Designing a minibinder against a DUF4384 domain-containing protein

The target is a DUF4384 domain-containing protein from a Pyrinomonadaceae bacterium.

Target sequence: MKKQALRIFTTVAFFAVLAAAPAYAQSGSRIVGRATIPFDFVIKNEKAASGQYTVERINSSSGTTVLLLRSADGRGIEMFMPMTVQAGESVDRGKLVFHRYGDQYFLYQIWQSGDQLGHELPKSRRERVLRQEVARAMSQHQKVTIALNR

Starting binder: PPRQPFDSPEALRDYLQGMRSNARGALARLRREPTLENLARLRRALAVQRTFLRSYRGPGRDAMERVFRRYLAKYRAIRERLGADPALDAPIND

The predicted pose of the binder on its target:
């Protein structure tokens, strides 16, 4: 068995399963976009590895926005309910916005191409501590954007 | 699909900084604690760099390729010492 052929088939089969999941659910979930995140990061107090990700929107009967961040390698899935925020103008390209403190990255906002509304996550406990440390040092965090492609 | 162009020089700079910093941190952690988990962390960081370099044709590509090759050599030396299966390296090989 060729190692390369097995990996290619496994990757294709895994992707096919991911693509079939929305059709199986039929409950209105949809992929918002895909991103390659070049650094490890934090979401909802959980560490996530660098790599390829999908963002999905899951419809709820209450109208509450539920998002799902899923790694392409199958190592992690995080579900969260963000707050709605306004950009002031339509976002031309989808993006993920991170707060950066030194070498630590925290997912802050998700914007879909063509939308005037975005999704903002509350700060994790870890980020709140770092923000206070940076404020005492008279410094600022940085904002880093990563493309979110359809 | 190919990665879209960056919206600004700052966006490209931030992406490259994050990518490089992540690989540097993963290697440093692996050297302090040579575990299969930390080896996999470095492998994933290098896979991101390999994917980027496949499509990137802009300034500094040759220098980035040289740095990537240097980190890949360090990764392979540690993988060999740990006895991990070289087949796991497919995402970082050309």
């Amino acid at each position: 068995m060729k190692k390369q052929a097995l990996r290619i088939f496994t990757t294709v089969a895994f992707f096919a399963v991911l693509a079939a999941a929305p059709a199986y659910a039929q409950s209105g979930s949809r992929i918002v976009g895909r991103a390659t995140i070049p650094f490890d990061f934090v979401i909802k107090n959980e560490k996530a590895a660098s790599g390829q990700y999908t963002v999905e929107r899951i419809n709820s009967s209450s109208g509450t926005t539920v998002l799902l961040l899923r790694s392409a390698d199958g190592r992690g899935i995080e579900m969260f309910m963000p707050m709605t925020v306004q950009a002031g103008e339509s976002v031309d390209r989808g993006k993920l916005v991170f707060h950066r403190y030194g070498d630590q990255y925290f997912l802050y906002q998700i914007w879909q191409s063509g939308d005037q509304l975005g999704h903002e996550l509350p700060k994790s406990r870890r980020e709140r501590v770092l923000r206070q440390e940076v404020a005492r040092a008279m410094s600022q965090h940085q904002k880093v954007t990563i493309a979110l492609n359809r | 699909p190919p990665r879209q162009p960056f919206d600004s020089p700052e966006a490209l700079r931030d992406y490259l900084q994050g990518m490089r910093s992540n690989a540097r941190g993963a290697l440093a952690r692996l050297r302090r604690e040579p575990t299969l988990e930390n080896l996999a962390r470095l492998r994933r960081a290098l896979a991101v760099q390999r994917t980027f370099l496949r499509s990137y044709r802009g300034p500094g590509r040759d220098a980035m390729e040289r740095v990537f090759r240097r980190y890949l050599a360090k990764y392979r030396a540690i993988r060999e010492r740990l006895g991990a299966d070289p087949a796991l390296d497919a995402p970082i090989n050309d």

All structures and binding effects described here are computed by a prediction model, not measured in a laboratory.

1. Problem: What does Q4->F/Y15->T/V48->T do to the starting binder? Solution: The variant ranks far lower and is dropped. Originally, binder Y15 rests against target P38 and I146, binder V48 against target P38 and S50, and binder Q4 grazes target N149. The variant cannot be placed reliably. Small, polar threonines may cover that hydrophobic patch poorly, but no single substitution can be blamed.

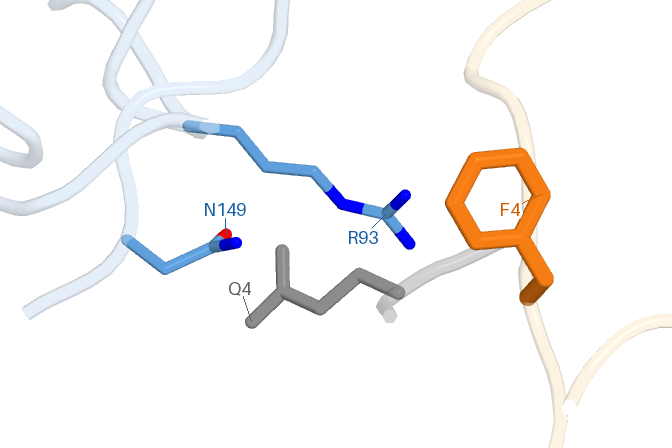
Q4->F overlaid on the earlier pose, with the old side chain gray, the new one orange, and target R93 and N149 blue. Only one of the repeated predictions is pictured each time, with dashes for its possible hydrogen bonds; a bond that most other predictions lack is treated as absent in the text.

2. Problem: How does D7->Y, in the binder's N-terminal loop, fare? Solution: It is predicted to be harmless but no improvement, so D7 stays. The aspartate forms a salt bridge with target R93, while tyrosine lies against target R93 and T145. The added packing may offset the lost charge pair.

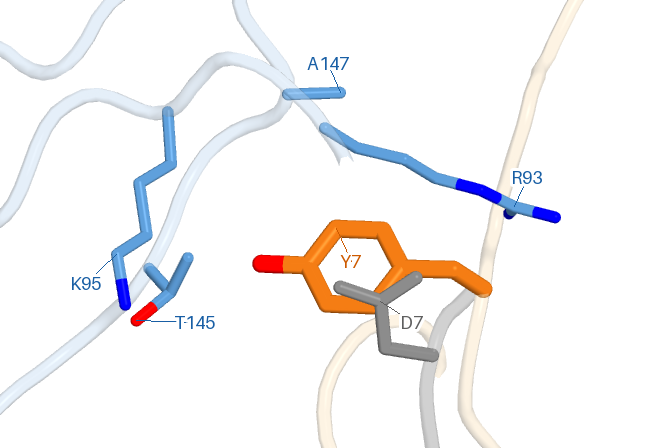
D7->Y beside target R93, K95, T145 and A147.

3. Problem: What about P5->V in the same loop? Solution: Computed binding goes up, and this becomes the working design. Proline only brushes target R93, and valine brushes target R93 and A147. Elsewhere, binder P1, P2 and V48 gain contacts with target Q52, N149 and T36, respectively. Removing proline's backbone constraint may let the loop settle better.

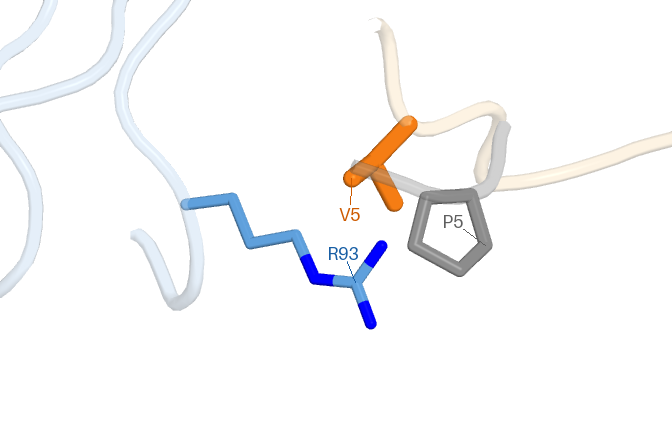
P5->V near target R93.

4. Problem: What follows from R3->K/Q17->E/A63->G? Solution: The variant is predicted to bind more tightly, and all three substitutions are carried forward. In binder helix 1, the hydrogen bond from Q17 to target R100 becomes a salt bridge from E17. Binder position 3 loses a faint contact with target N149, and position 63, in helix 3, has no stable contact either way. The new charge pair is a plausible cause, though it is not tested alone.

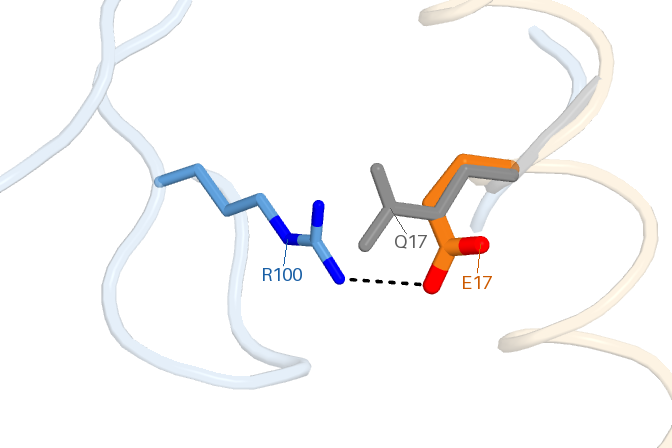
Q17->E with target R100.

5. Problem: How does S21->E/A45->K/V48->E compare? Solution: It comes out far behind in the prediction, with no dependable pose, and is discarded. Binder S21 and A45 touch the target only lightly, whereas V48, in helix 2, sits against target T36, P38 and S50. Burying a charge there could be costly, although the other substitutions may contribute.

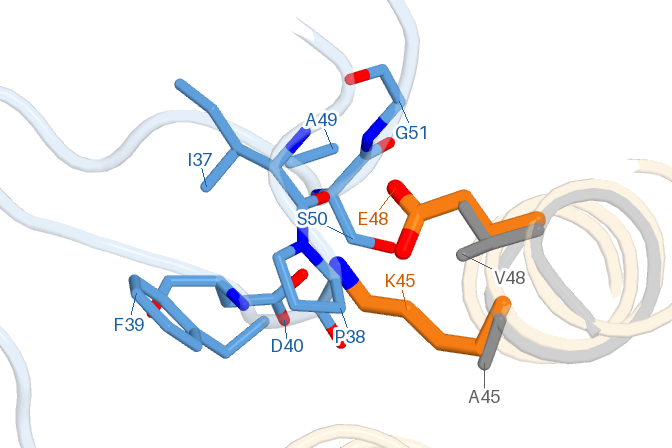
V48->E and A45->K overlaid on the earlier pose, near target P38, D40, A49 and S50.

6. Problem: What happens with M19->K in helix 1? Solution: Computed binding goes down sharply, so the working design is unchanged. Binder M19 leans on target P38, and with lysine the model finds no convincing placement. The proline ring offers a nonpolar surface, which probably cannot compensate a charged group for the water it sheds.

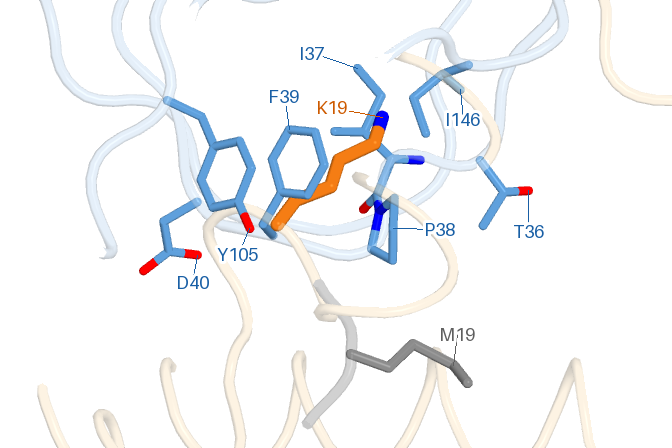
M19->K overlaid on the earlier pose, near target I37, P38 and F39.

7. Problem: What is the effect of G18->D? Solution: The variant ranks far lower and is set aside. Binder G18, in helix 1, skims target P38, F39 and Y105. Aspartate presses on P38 and hydrogen-bonds to Y105, but binder D14, E17 and M19 lose their respective contacts with target V144, R100 and P38. Despite some gains elsewhere, a side chain here seems to shift the helix out of its close fit.

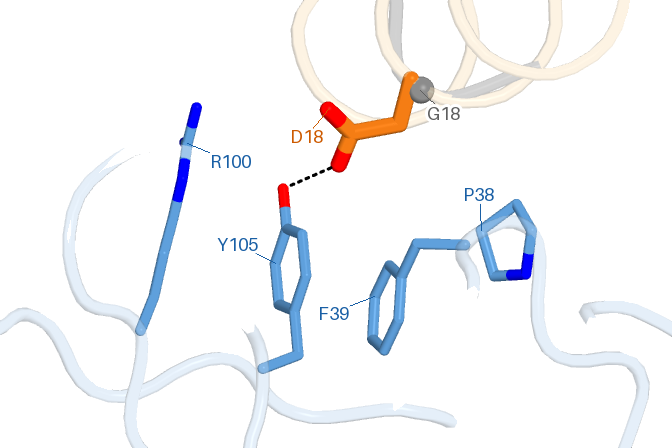
G18->D among target P38, F39, R100 and Y105, with the old binder overlaid on the new pose.

8. Problem: Where does M19->F land? Solution: It comes out ahead in the prediction and joins the working design. Like methionine, phenylalanine contacts target P38, and aromatic rings often stack well on proline. Binder Q4 also gains hydrogen bonds to the backbone of target T36 and A147, and binder V5 settles against target R93, while binder V48 leaves target P38. Together with the lysine result, this suggests that position 19 needs a hydrophobic side chain.

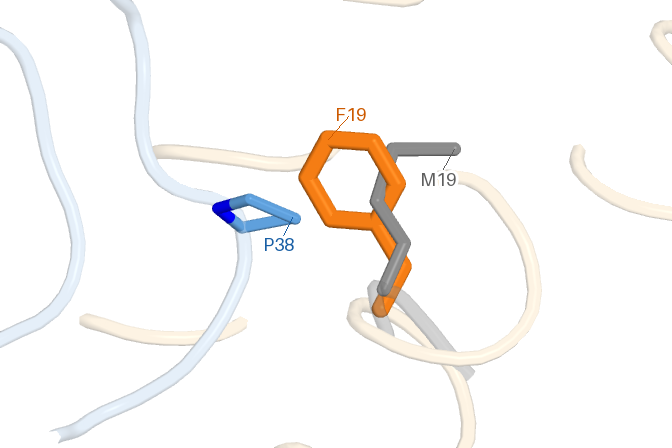
M19->F beside target P38.

9. Problem: What does K3->Y do in the loop? Solution: It is predicted to bind more weakly, so K3 remains. Either residue makes a backbone hydrogen bond to target N149, but with tyrosine, binder P2 loses its contact with that asparagine. The bulky ring may disturb the neighboring stretch of loop.

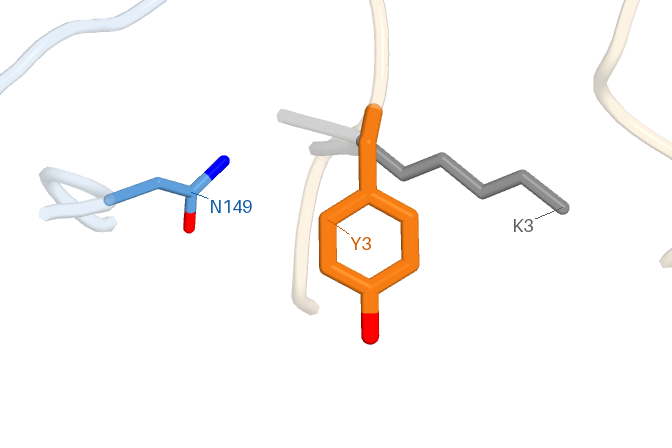
K3->Y next to target N149.

10. Problem: How about Q4->L? Solution: The substitution is predicted to be very harmful and is not kept. Binder Q4 hydrogen-bonds to the backbone of target T36 and A147, whereas leucine makes no lasting contact. Binder K3 also loses its bond to target N149, and binder Y15 its packing against target T36. The loop apparently gives up an anchor and gets nothing in return.

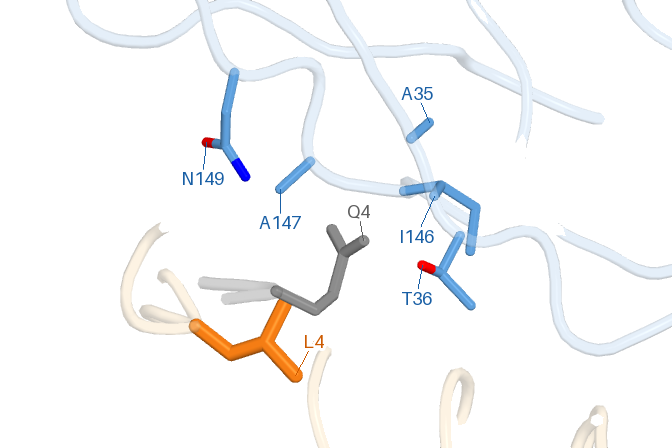
Q4->L near target T36, A147 and N149.

11. Problem: What comes of G18->R/R44->E/T51->L? Solution: Computed binding goes down steeply, no reliable pose emerges, and the variant is dropped. Binder R44 lies near target R75, so reversing its charge could in principle relieve repulsion, and binder T51 only grazes target Q52. A long arginine at binder position 18 may not fit, echoing the aspartate result, but the effects cannot be separated.

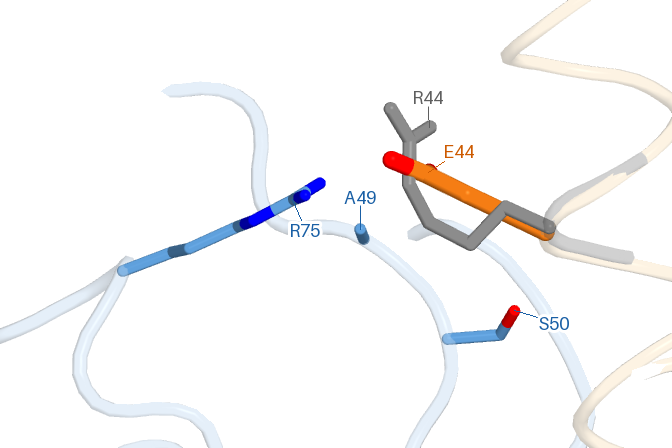
R44->E overlaid on the earlier pose, near target A49, S50 and R75.

12. Problem: How does the binder respond to D14->L/N22->A/R44->M? Solution: It ranks far lower, and the working design stands. Before, binder D14 contacts target V144, while binder N22 lies against target F39 and hydrogen-bonds to target S50 and the D40 backbone. The variant docks differently, with binder M44 against target M79 and M81, binder A22 brushing target I77 and M79, and binder L14 disengaged. Losing the asparagine's bonds may help release the original pose, though this is not isolated.

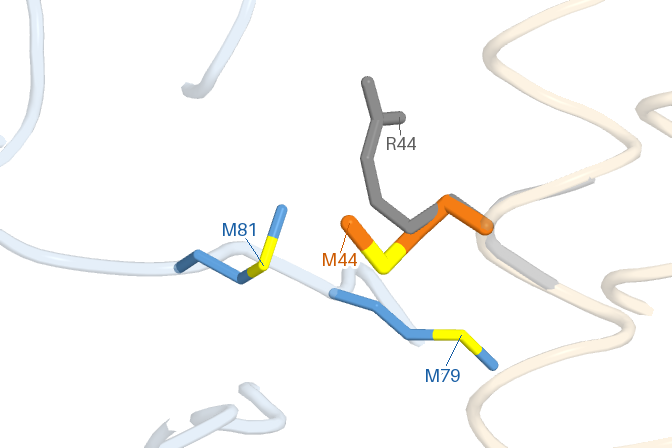
R44->M with target M79 and M81, with the old binder overlaid on the new pose.

13. Problem: What does Q4->F do by itself? Solution: Predicted binding is about the same, so Q4 stays. Phenylalanine gives up glutamine's hydrogen bonds, and binder P2 and Y15 lose some packing, but the ring itself rests on target T36. That replacement contact, which leucine lacks, may explain why it is tolerated. It also hints that the threonines were the trouble in variant 1, although the background sequence differs.

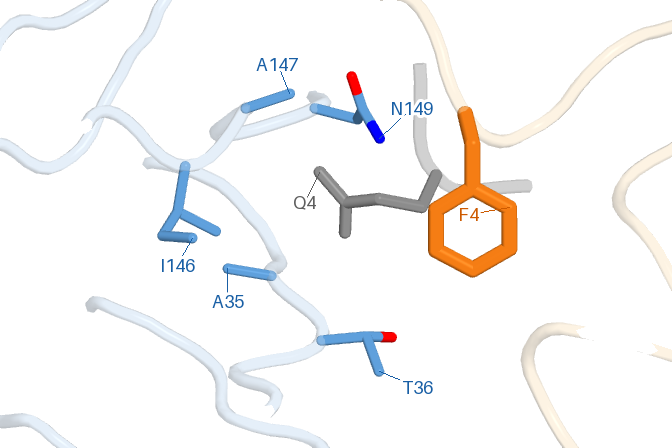
Q4->F near target A35, T36 and A147.

14. Problem: What is the result of D14->Y in helix 1? Solution: The variant is predicted to bind far more weakly and is discarded. Binder D14 sits against target V144, and tyrosine leaves no trustworthy pose. The ring may be too large for this spot, but the contacts do not establish a cause.

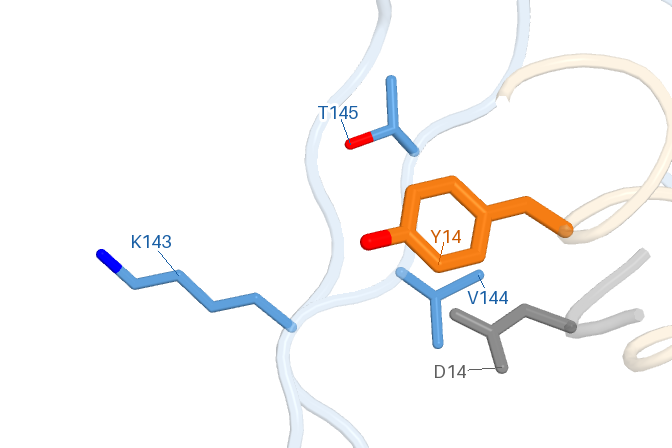
D14->Y beside target K143, V144 and T145.

15. Problem: How does Y15->Q/R24->E/R44->M fare? Solution: It comes out far behind in the prediction and is not adopted. Binder Q15 keeps tyrosine's hydrogen bond to the target T36 backbone and its contacts with target P38 and I146, but no longer packs against T36. Binder position 24 loses its salt bridge to target D103, and neither E24 nor M44 engages the target. Binder Q4 also loses its hydrogen bonds. These losses may together outweigh the new contacts elsewhere and any reduced repulsion from target R100 and R75.

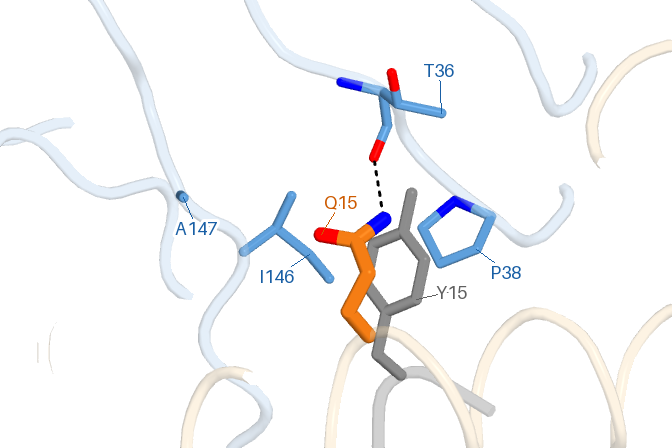
Y15->Q with target T36, P38, I146 and A147.

The best design overall is variant 8, which carries R3->K/P5->V/Q17->E/M19->F/A63->G. It ranks far higher than the start and has a confidently predicted interface.

Final binder: PPKQVFDSPEALRDYLEGFRSNARGALARLRREPTLENLARLRRALAVQRTFLRSYRGPGRDGMERVFRRYLAKYRAIRERLGADPALDAPIND

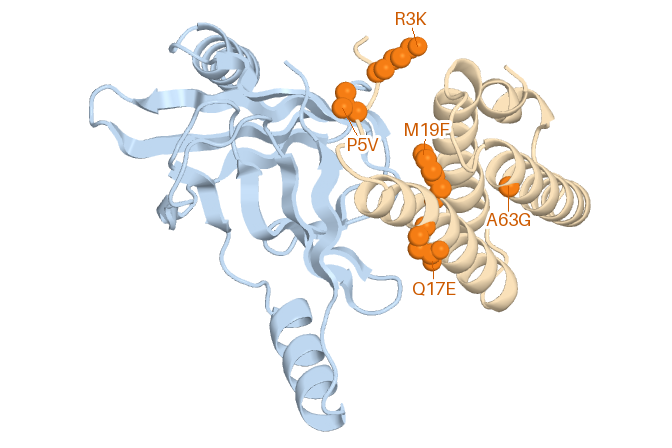
The final complex, with the target pale blue, the binder pale orange and the side chains that differ from the start as orange spheres.

What does this target want from a binder? The predictions favor hydrophobic cover around target P38, supplied by aromatic binder residues Y15 and F19, with V48 nearby against target S50 and G51. They favor a close fit along helix 1, with glycine at binder position 18 and a compact aspartate at 14. Polar partners surround this core in the best design: binder N22 bonds to target S50 and the D40 backbone, binder E17 pairs with target R100, and binder R24 with target D103.

In the binder's loop, the predictions prefer valine to proline at 5 and lysine to tyrosine at 3. Position 4 appears to need a side chain that engages target T36, through glutamine's hydrogen bonding or phenylalanine's packing, while 7 accepts aspartate or tyrosine. The clearest things to avoid are leucine at 4, tyrosine at 14, aspartate at 18 and lysine at 19. Replacing binder Y15, N22, R24 or V48 also looks risky, though that evidence comes only from combined substitutions.